User: Which surface of this phage protein does my nanobody cover?
Target: MAKYRKKPVEVEAFLFDVDPAPDWFIEKTNSREIVLGYEMDSVFCLIPTLEGQMYGSAGDYIIKGIQGEIYPCKADIFEATYEKVE
Starting nanobody: QVQLQESGGGLVQAGGSLRLSCAASGRTRDILIVGWFRQAPGKEREFVAAINFVFRITKYVDSVKGRFTISRDNSKNTVYLEMNSLKPEDTAVYYCGARLLSSYYRLDWEEMDYWGQGTQVTVSS

Co-folded model of the target and the binder:
Amino acid sequence: MAKYRKKPVEVEAFLFDVDPAPDWFIEKTNSREIVLGYEMDSVFCLIPTLEGQMYGSAGDYIIKGIQGEIYPCKADIFEATYEKVE
Amino acid sequence: QVQLQESGGGLVQAGGSLRLSCAASGRTRDILIVGWFRQAPGKEREFVAAINFVFRITKYVDSVKGRFTISRDNSKNTVYLEMNSLKPEDTAVYYCGARLLSSYYRLDWEEMDYWGQGTQVTVSS
Repeated sequence: MAKYRKKPVEVEAFLFDVDPAPDWFIEKTNSREIVLGYEMDSVFCLIPTLEGQMYGSAGDYIIKGIQGEIYPCKADIFEATYEKVE
Repeated sequence: QVQLQESGGGLVQAGGSLRLSCAASGRTRDILIVGWFRQAPGKEREFVAAINFVFRITKYVDSVKGRFTISRDNSKNTVYLEMNSLKPEDTAVYYCGARLLSSYYRLDWEEMDYWGQGTQVTVSS
């Protein structure tokens, strides 16, 4: 069984409903590709991905991958797998 | 159903400062945008500044950039407009407006669902 190590890459991400939203996210909401909604006193977004439509909740990270794919990630998972590059 | 109440208006000398407050009550959790507009006598209401609560971004009309600052408190029920370096042409009735997330279909800084009653700002020379 061969073991592999993923090549390091940098992505763009922000905390939904916490950080300022970047233009690439806002543009997707303007085109209605990403849909904003409100449920049980909280904002959410619906994001189409190759695996289907995914829910982004307030406080989730929203990631723009290196190929431009957009997807949500739970904050604890994101923080366990990414570090801030400054 | 959202109610908006402006306060903090008054008479000030040119070069002075004022802070306007827009207090929201009612069903405030669905508010997406709060904006400030102004109307001088004989003129149409014009956009001044707005803050988007979800995107965490702001917009200003060019004539107030660097002089006015829009902000909200941590409760999210009050939005402020800090006005510095005031000029006589800033004299107007200032209105706050609110736009709900439920009416959102695209980002439009000037579309509002609810309006306050206005507060007078007078800047003397």

Advisor: It covers an acidic loop, a helix and neighbouring hydrophobic strands. Every structure and binding change here is computed rather than measured, the changes reflecting how a prediction model rates each variant's interface. Numbering is sequential along each chain, with no antibody scheme.

In the nanobody's CDR2, Arg56 meets the target loop at Asp17, while Phe55 lies between the target's helix and its strand residue Leu36. CDR3 spans the helix and strands, and CDR1 reaches target Tyr38. This design is the current lead, and substitutions carry forward only if they improve on it.

User: What does Ile57→Leu/Leu107→Ile do to the nanobody?

Advisor: It gives a large predicted loss. Ile57 only grazes the target, and Leu107 hydrogen-bonds to target Asn30 through its backbone, yet the variant has no reliable placement. These contacts don't explain such sensitivity to shape.

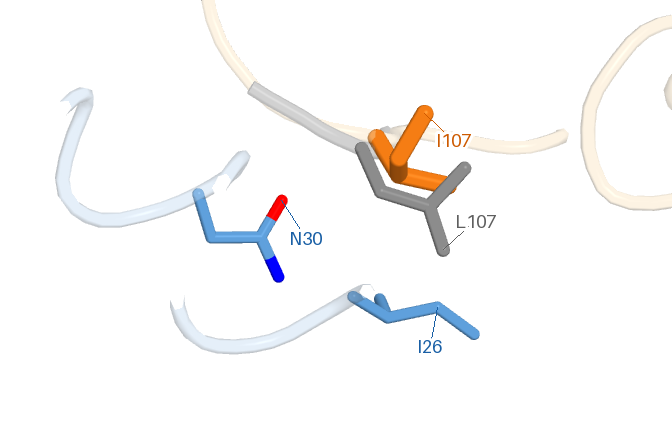
Leu107→Ile, with the old side chain gray, the new one orange, and target Ile26 and Asn30 blue. Throughout, dashed lines are the polar contacts of just the one model drawn; a bond that most other predictions lack is treated as absent in the text.

User: And Phe55→Val/Tyr104→Thr?

Advisor: The predicted loss is large, with no convincing complex. Phe55 shares a backbone hydrogen bond with target Ala21 and nestles against target Phe25, Ile26, Thr29 and Leu36. Tyr104 hydrogen-bonds to target Thr29 and Asn30. Short, branched replacements probably cannot reach as far as these rings.

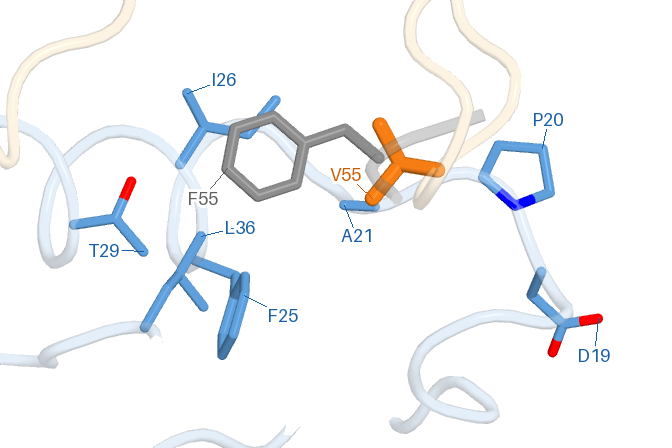
Phe55→Val overlaid on the earlier pose, near target Ala21, Phe25 and Leu36.

User: What about Tyr105→Asp/Arg106→Asp in CDR3?

Advisor: That brings a predicted loss. Tyr105 rests against target Arg32, whereas aspartate finds no lasting partner despite its complementary charge. Position 106 still skims target Asn30. Nearby Tyr104 loses its hold on target Thr29 and Leu36, suggesting a wider disturbance of CDR3.

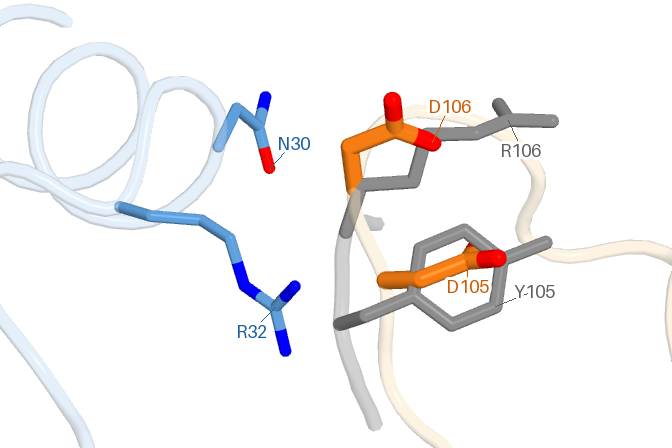
Tyr105→Asp/Arg106→Asp beside target Asn30 and Arg32.

User: How does Val54→Ile/Phe55→Leu/Ser103→Gly/Leu107→Ser fare?

Advisor: It shows a large predicted loss and cannot be placed confidently. Val54 lies against target Phe16 and Val43, so reshaping it along with Phe55 may spoil CDR2's fit, even though both stay hydrophobic. The CDR3 substitutions could also contribute.

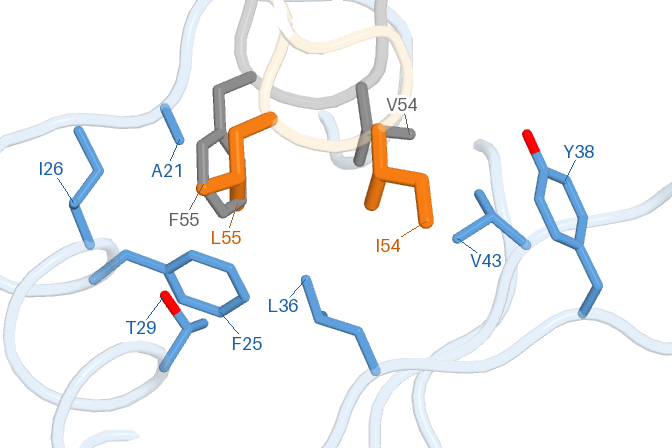
Val54→Ile/Phe55→Leu with target Phe25, Leu36 and Val43.

User: What happens with Ile57→Met/Leu101→Tyr?

Advisor: A large loss is predicted, and the binding position becomes uncertain. Leu101 in CDR3 covers target strand residues Leu36, Gly37, Tyr38 and Val43. A larger ring with a polar tip may fit poorly there, though methionine's effect cannot be separated.

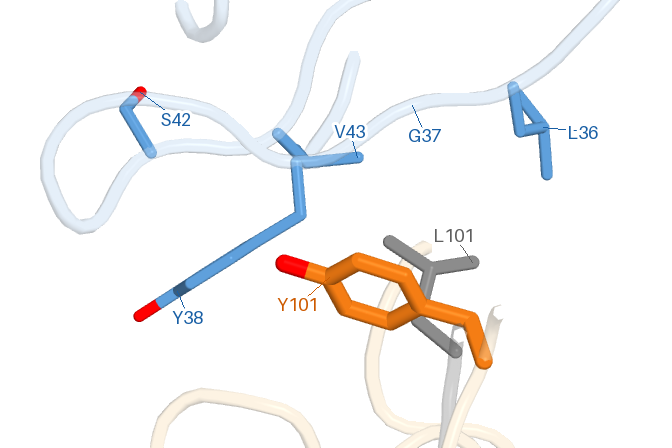
Leu101→Tyr overlaid on the earlier pose, near target Leu36, Tyr38 and Val43.

User: And Phe55→Glu/Tyr104→Arg?

Advisor: This is a large predicted loss, without a dependable pose. Both original rings touch target Leu36, and burying charges on that largely nonpolar surface is probably costly.

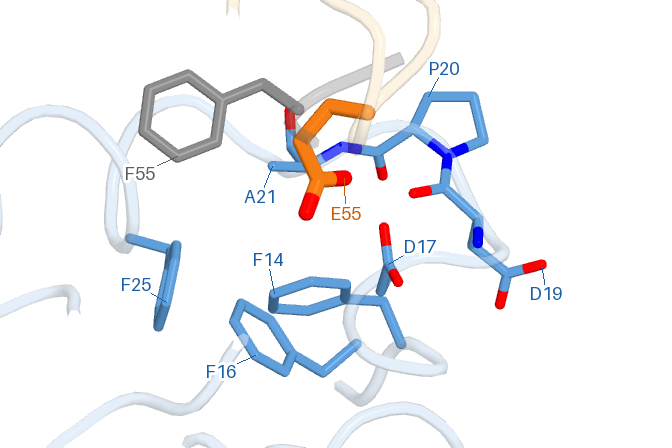
Phe55→Glu overlaid on the earlier pose, near target Phe16, Asp19 and Phe25.

User: What about Arg29→Tyr/Asp30→Val/Phe53→Ile/Arg56→Lys?

Advisor: It yields a predicted gain and becomes the current lead. Lys56 keeps arginine's salt bridge to target Asp17 and the hydrogen bond to that residue's backbone, while extending its packing from target Asp19 and Pro20 to Asp17 and Val18.

In CDR1, Val30 settles against target Tyr38, which aspartate only brushes, while Tyr29 makes less contact than arginine. Position 53 stays marginal. A closer fit to the loop and a nonpolar partner for target Tyr38 are plausible reasons, but neither is isolated.

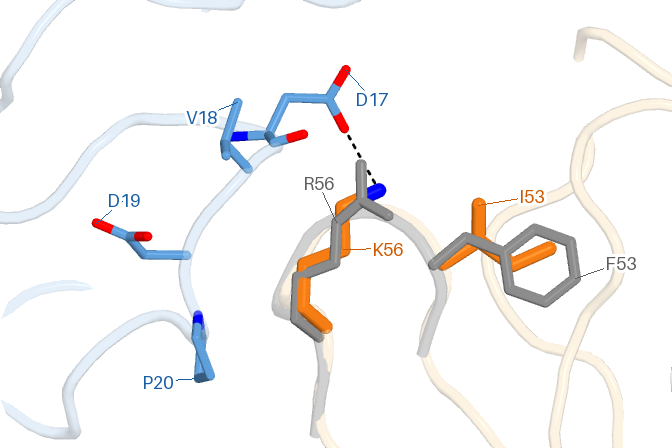
Phe53→Ile/Arg56→Lys beside target Asp17 through Pro20.

User: How does Phe55→Ile/Ile57→Val compare with that lead?

Advisor: It suffers a large predicted loss and has no clear placement. Ile57 is peripheral, so the likelier cause is that isoleucine cannot match Phe55's broad, flat contact with the target helix.

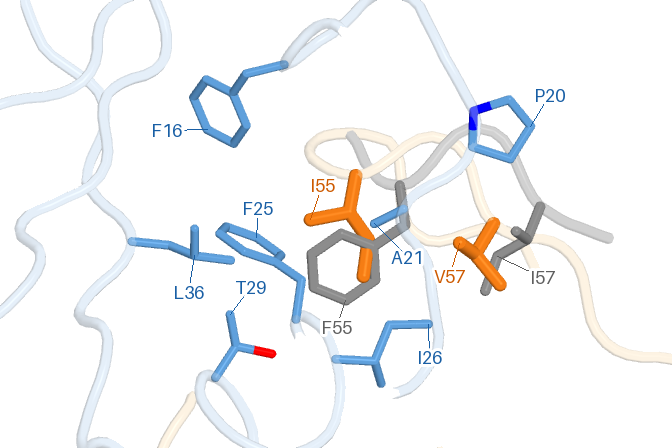
Phe55→Ile/Ile57→Val with target Ala21, Phe25 and Ile26.

User: And Tyr29→Gly/Val54→Thr/Phe55→Val/Leu101→Phe?

Advisor: The result is a large predicted loss, with no trustworthy complex. Tyr29 makes little contact, but the others cover target Phe16, the helix and the strand around target Leu36. Added polarity, lost bulk or crowding could each be responsible.

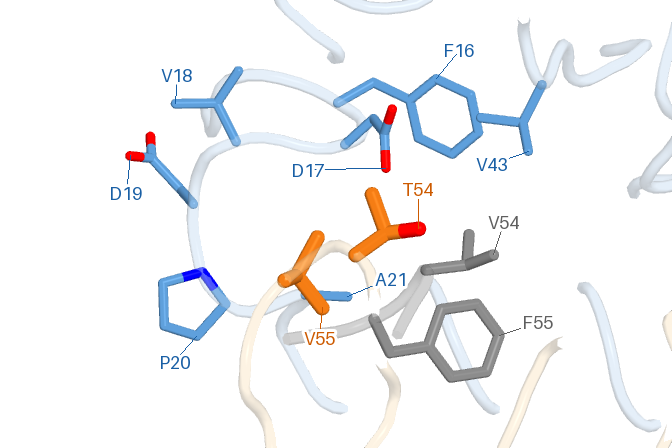
Val54→Thr/Phe55→Val overlaid on the earlier pose, near target Phe16, Ala21 and Val43.

User: What does Tyr29→Arg/Ile33→Leu/Lys56→Arg/Asp108→Asn do?

Advisor: It produces a large predicted loss. Arg56 retains the bonds to target Asp17 but gives up target Pro20. Arg29 only grazes target Tyr38, and positions 33 and 108 have no consistent contact before or after. Such small shifts don't account for the size of the loss.

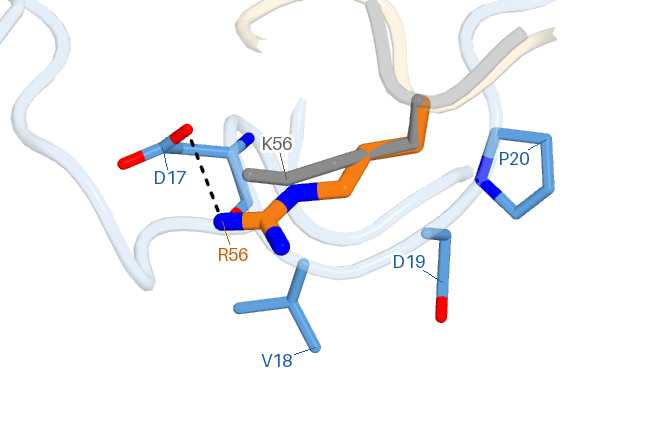
Lys56→Arg beside target Asp17 through Pro20.

User: And Phe55→Leu/Lys56→Arg?

Advisor: Here too the predicted loss is large. Leu55 keeps the backbone bond to target Ala21 but no longer reaches target Ile26 or Thr29. Arg56 lacks the salt bridge to target Asp17, and Tyr104 lets go of target Thr29 and Leu36. This suggests that the backbone bond cannot make up for lost side-chain contacts.

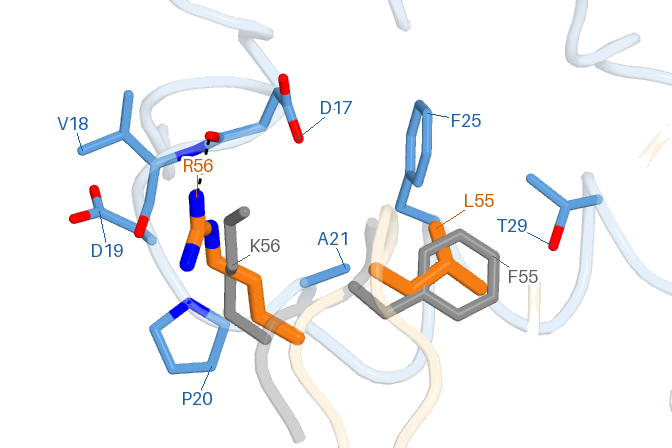
Phe55→Leu/Lys56→Arg with target Asp17, Ala21, Phe25 and Thr29.

User: What about Val30→Met/Phe55→Lys/Leu101→Thr/Tyr105→Trp?

Advisor: A large predicted loss follows, leaving the pose unresolved. Lysine brings charge to Phe55's hydrophobic site, and threonine offers the target strand less nonpolar surface. Either may hurt, as may changing the partners of target Tyr38 and Arg32.

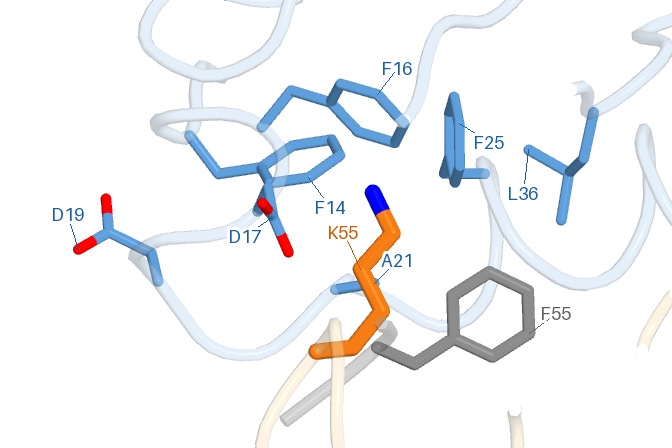
Phe55→Lys overlaid on the earlier pose, near target Phe16, Phe25 and Leu36.

User: How does Tyr29→Ile/Lys56→Leu fare?

Advisor: It registers a large predicted loss and finds no reliable position. Tyr29 sits at the margin, so suspicion falls on leucine, whose side chain can form neither of lysine's bonds to target Asp17.

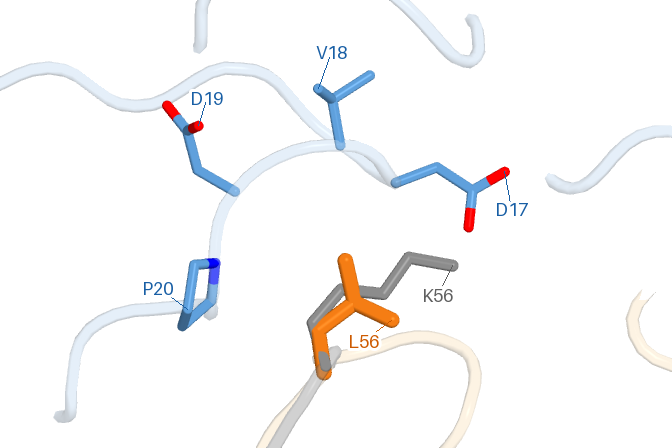
Lys56→Leu beside target Asp17 through Pro20.

User: And Tyr29→Phe/Ile53→Gln/Val54→Ser/Tyr104→Leu?

Advisor: The prediction is a large loss, with an uncertain complex. Leucine lacks the hydroxyl that Tyr104 offers target Thr29 and Asn30, and serine is probably a poorer partner than valine for target Phe16. Positions 29 and 53 make only light contact in the lead.

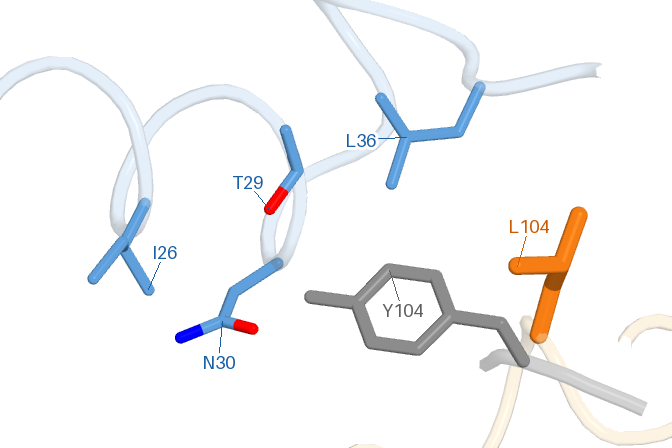
Tyr104→Leu overlaid on the earlier pose, near target Thr29, Asn30 and Leu36.

User: What happens with Tyr29→Gly/Val30→Phe?

Advisor: A predicted gain makes this the current lead. Phe30 keeps valine's contact with target Tyr38 and also reaches target Val43, plausibly covering more of the hydrophobic strands. Gly29 sacrifices only glancing contact and may give CDR1 freedom to adjust, so the credit could belong to either.

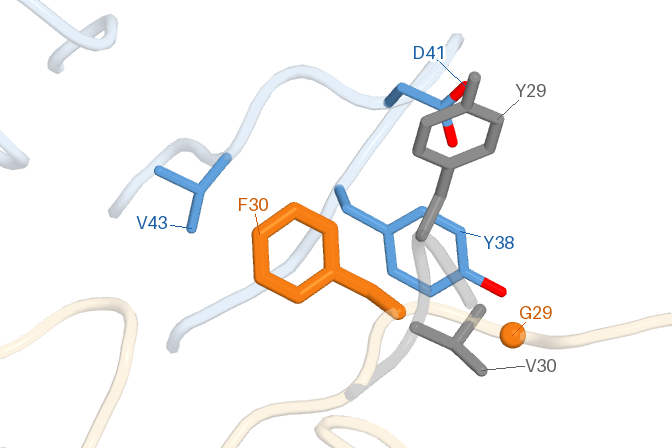
Tyr29→Gly/Val30→Phe with target Tyr38, Asp41 and Val43.

User: How does Gly29→Leu/Lys56→Trp compare with that lead?

Advisor: It comes out as a large predicted loss, lacking a credible placement. Gly29 merely skims target Tyr38, whereas Lys56 lies along the acidic loop, where bulky, uncharged tryptophan is probably a poor match.

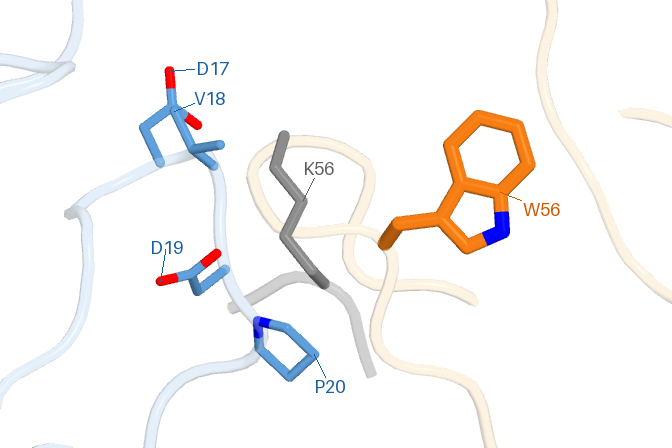
Lys56→Trp overlaid on the earlier pose, beside target Asp17 through Pro20.

User: And Gly29→Tyr/Phe55→Ile/Tyr105→Gln/Arg106→Asn?

Advisor: The predicted loss is large, and no firm pose emerges. In the lead, Tyr105 leans on target Arg32 and Arg106 on target Asn30. Replacing both along with Phe55 may strip support from around the helix.

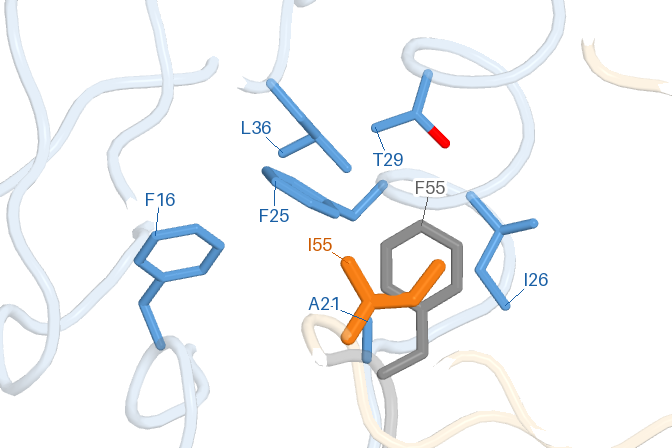
Phe55→Ile with target Phe25, Ile26, Thr29 and Leu36.

User: What about Gly29→Arg/Phe30→Ser/Lys56→Arg/Tyr104→Asp?

Advisor: It gives a large predicted loss. Arg29 gains packing against target Tyr38 and Asp41, and Arg56 keeps the salt bridge, but Ser30 falls short of target Val43. Asp104 trades tyrosine's hydrogen bonds and packing for a salt bridge to target Arg32, which now also faces the like charge of nanobody Arg106. The new contacts apparently fail to repay these costs.

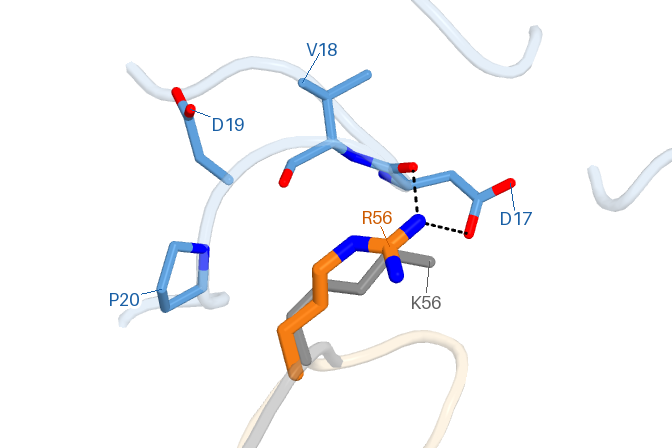
Lys56→Arg beside target Asp17, Val18, Asp19 and Pro20.

User: Which design is best overall?

Advisor: The one carrying Arg29→Gly/Asp30→Phe/Phe53→Ile/Arg56→Lys, which shows a large predicted gain over the start and a confidently modelled interface.
Its sequence: QVQLQESGGGLVQAGGSLRLSCAASGRTGFILIVGWFRQAPGKEREFVAAINIVFKITKYVDSVKGRFTISRDNSKNTVYLEMNSLKPEDTAVYYCGARLLSSYYRLDWEEMDYWGQGTQVTVSS

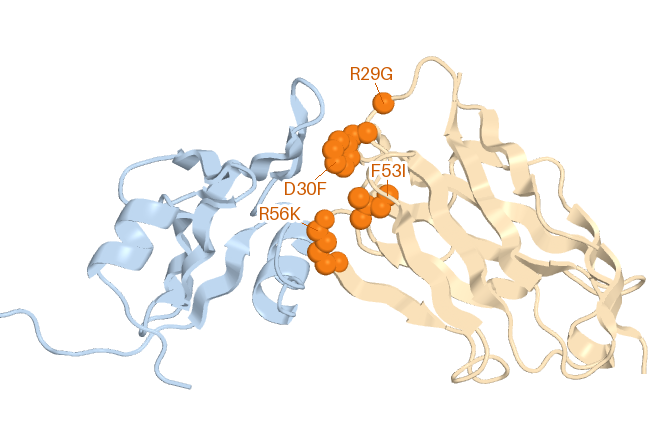
The final complex, with the target pale blue, the nanobody pale orange and side chains that differ from the start as orange spheres.

User: So what does this target want from a binder?

Advisor: The predictions favor a hydrophobic centre with specific polar anchors, although substitutions always come in groups here, so each preference is an inference.

At the centre, they favor aromatic Phe55 against the target helix, with compact, nonpolar Val54 and Leu101 on the strands and Phe30 across target Tyr38 and Val43. At the edges, they favor positively charged Lys56 at target Asp17 and Tyr104's hydroxyl at target Thr29 and Asn30. Nanobody residues 105 to 107 add support around the helix's end, while position 29 can do without a side chain.

They argue against shrinking or charging nanobody positions 55 and 104, putting aromatic or polar residues at 101, and removing the positive charge at 56. Even conservative swaps deserve caution, since every variant with leucine or isoleucine at 55, or a return to arginine at 56, shows a large predicted loss.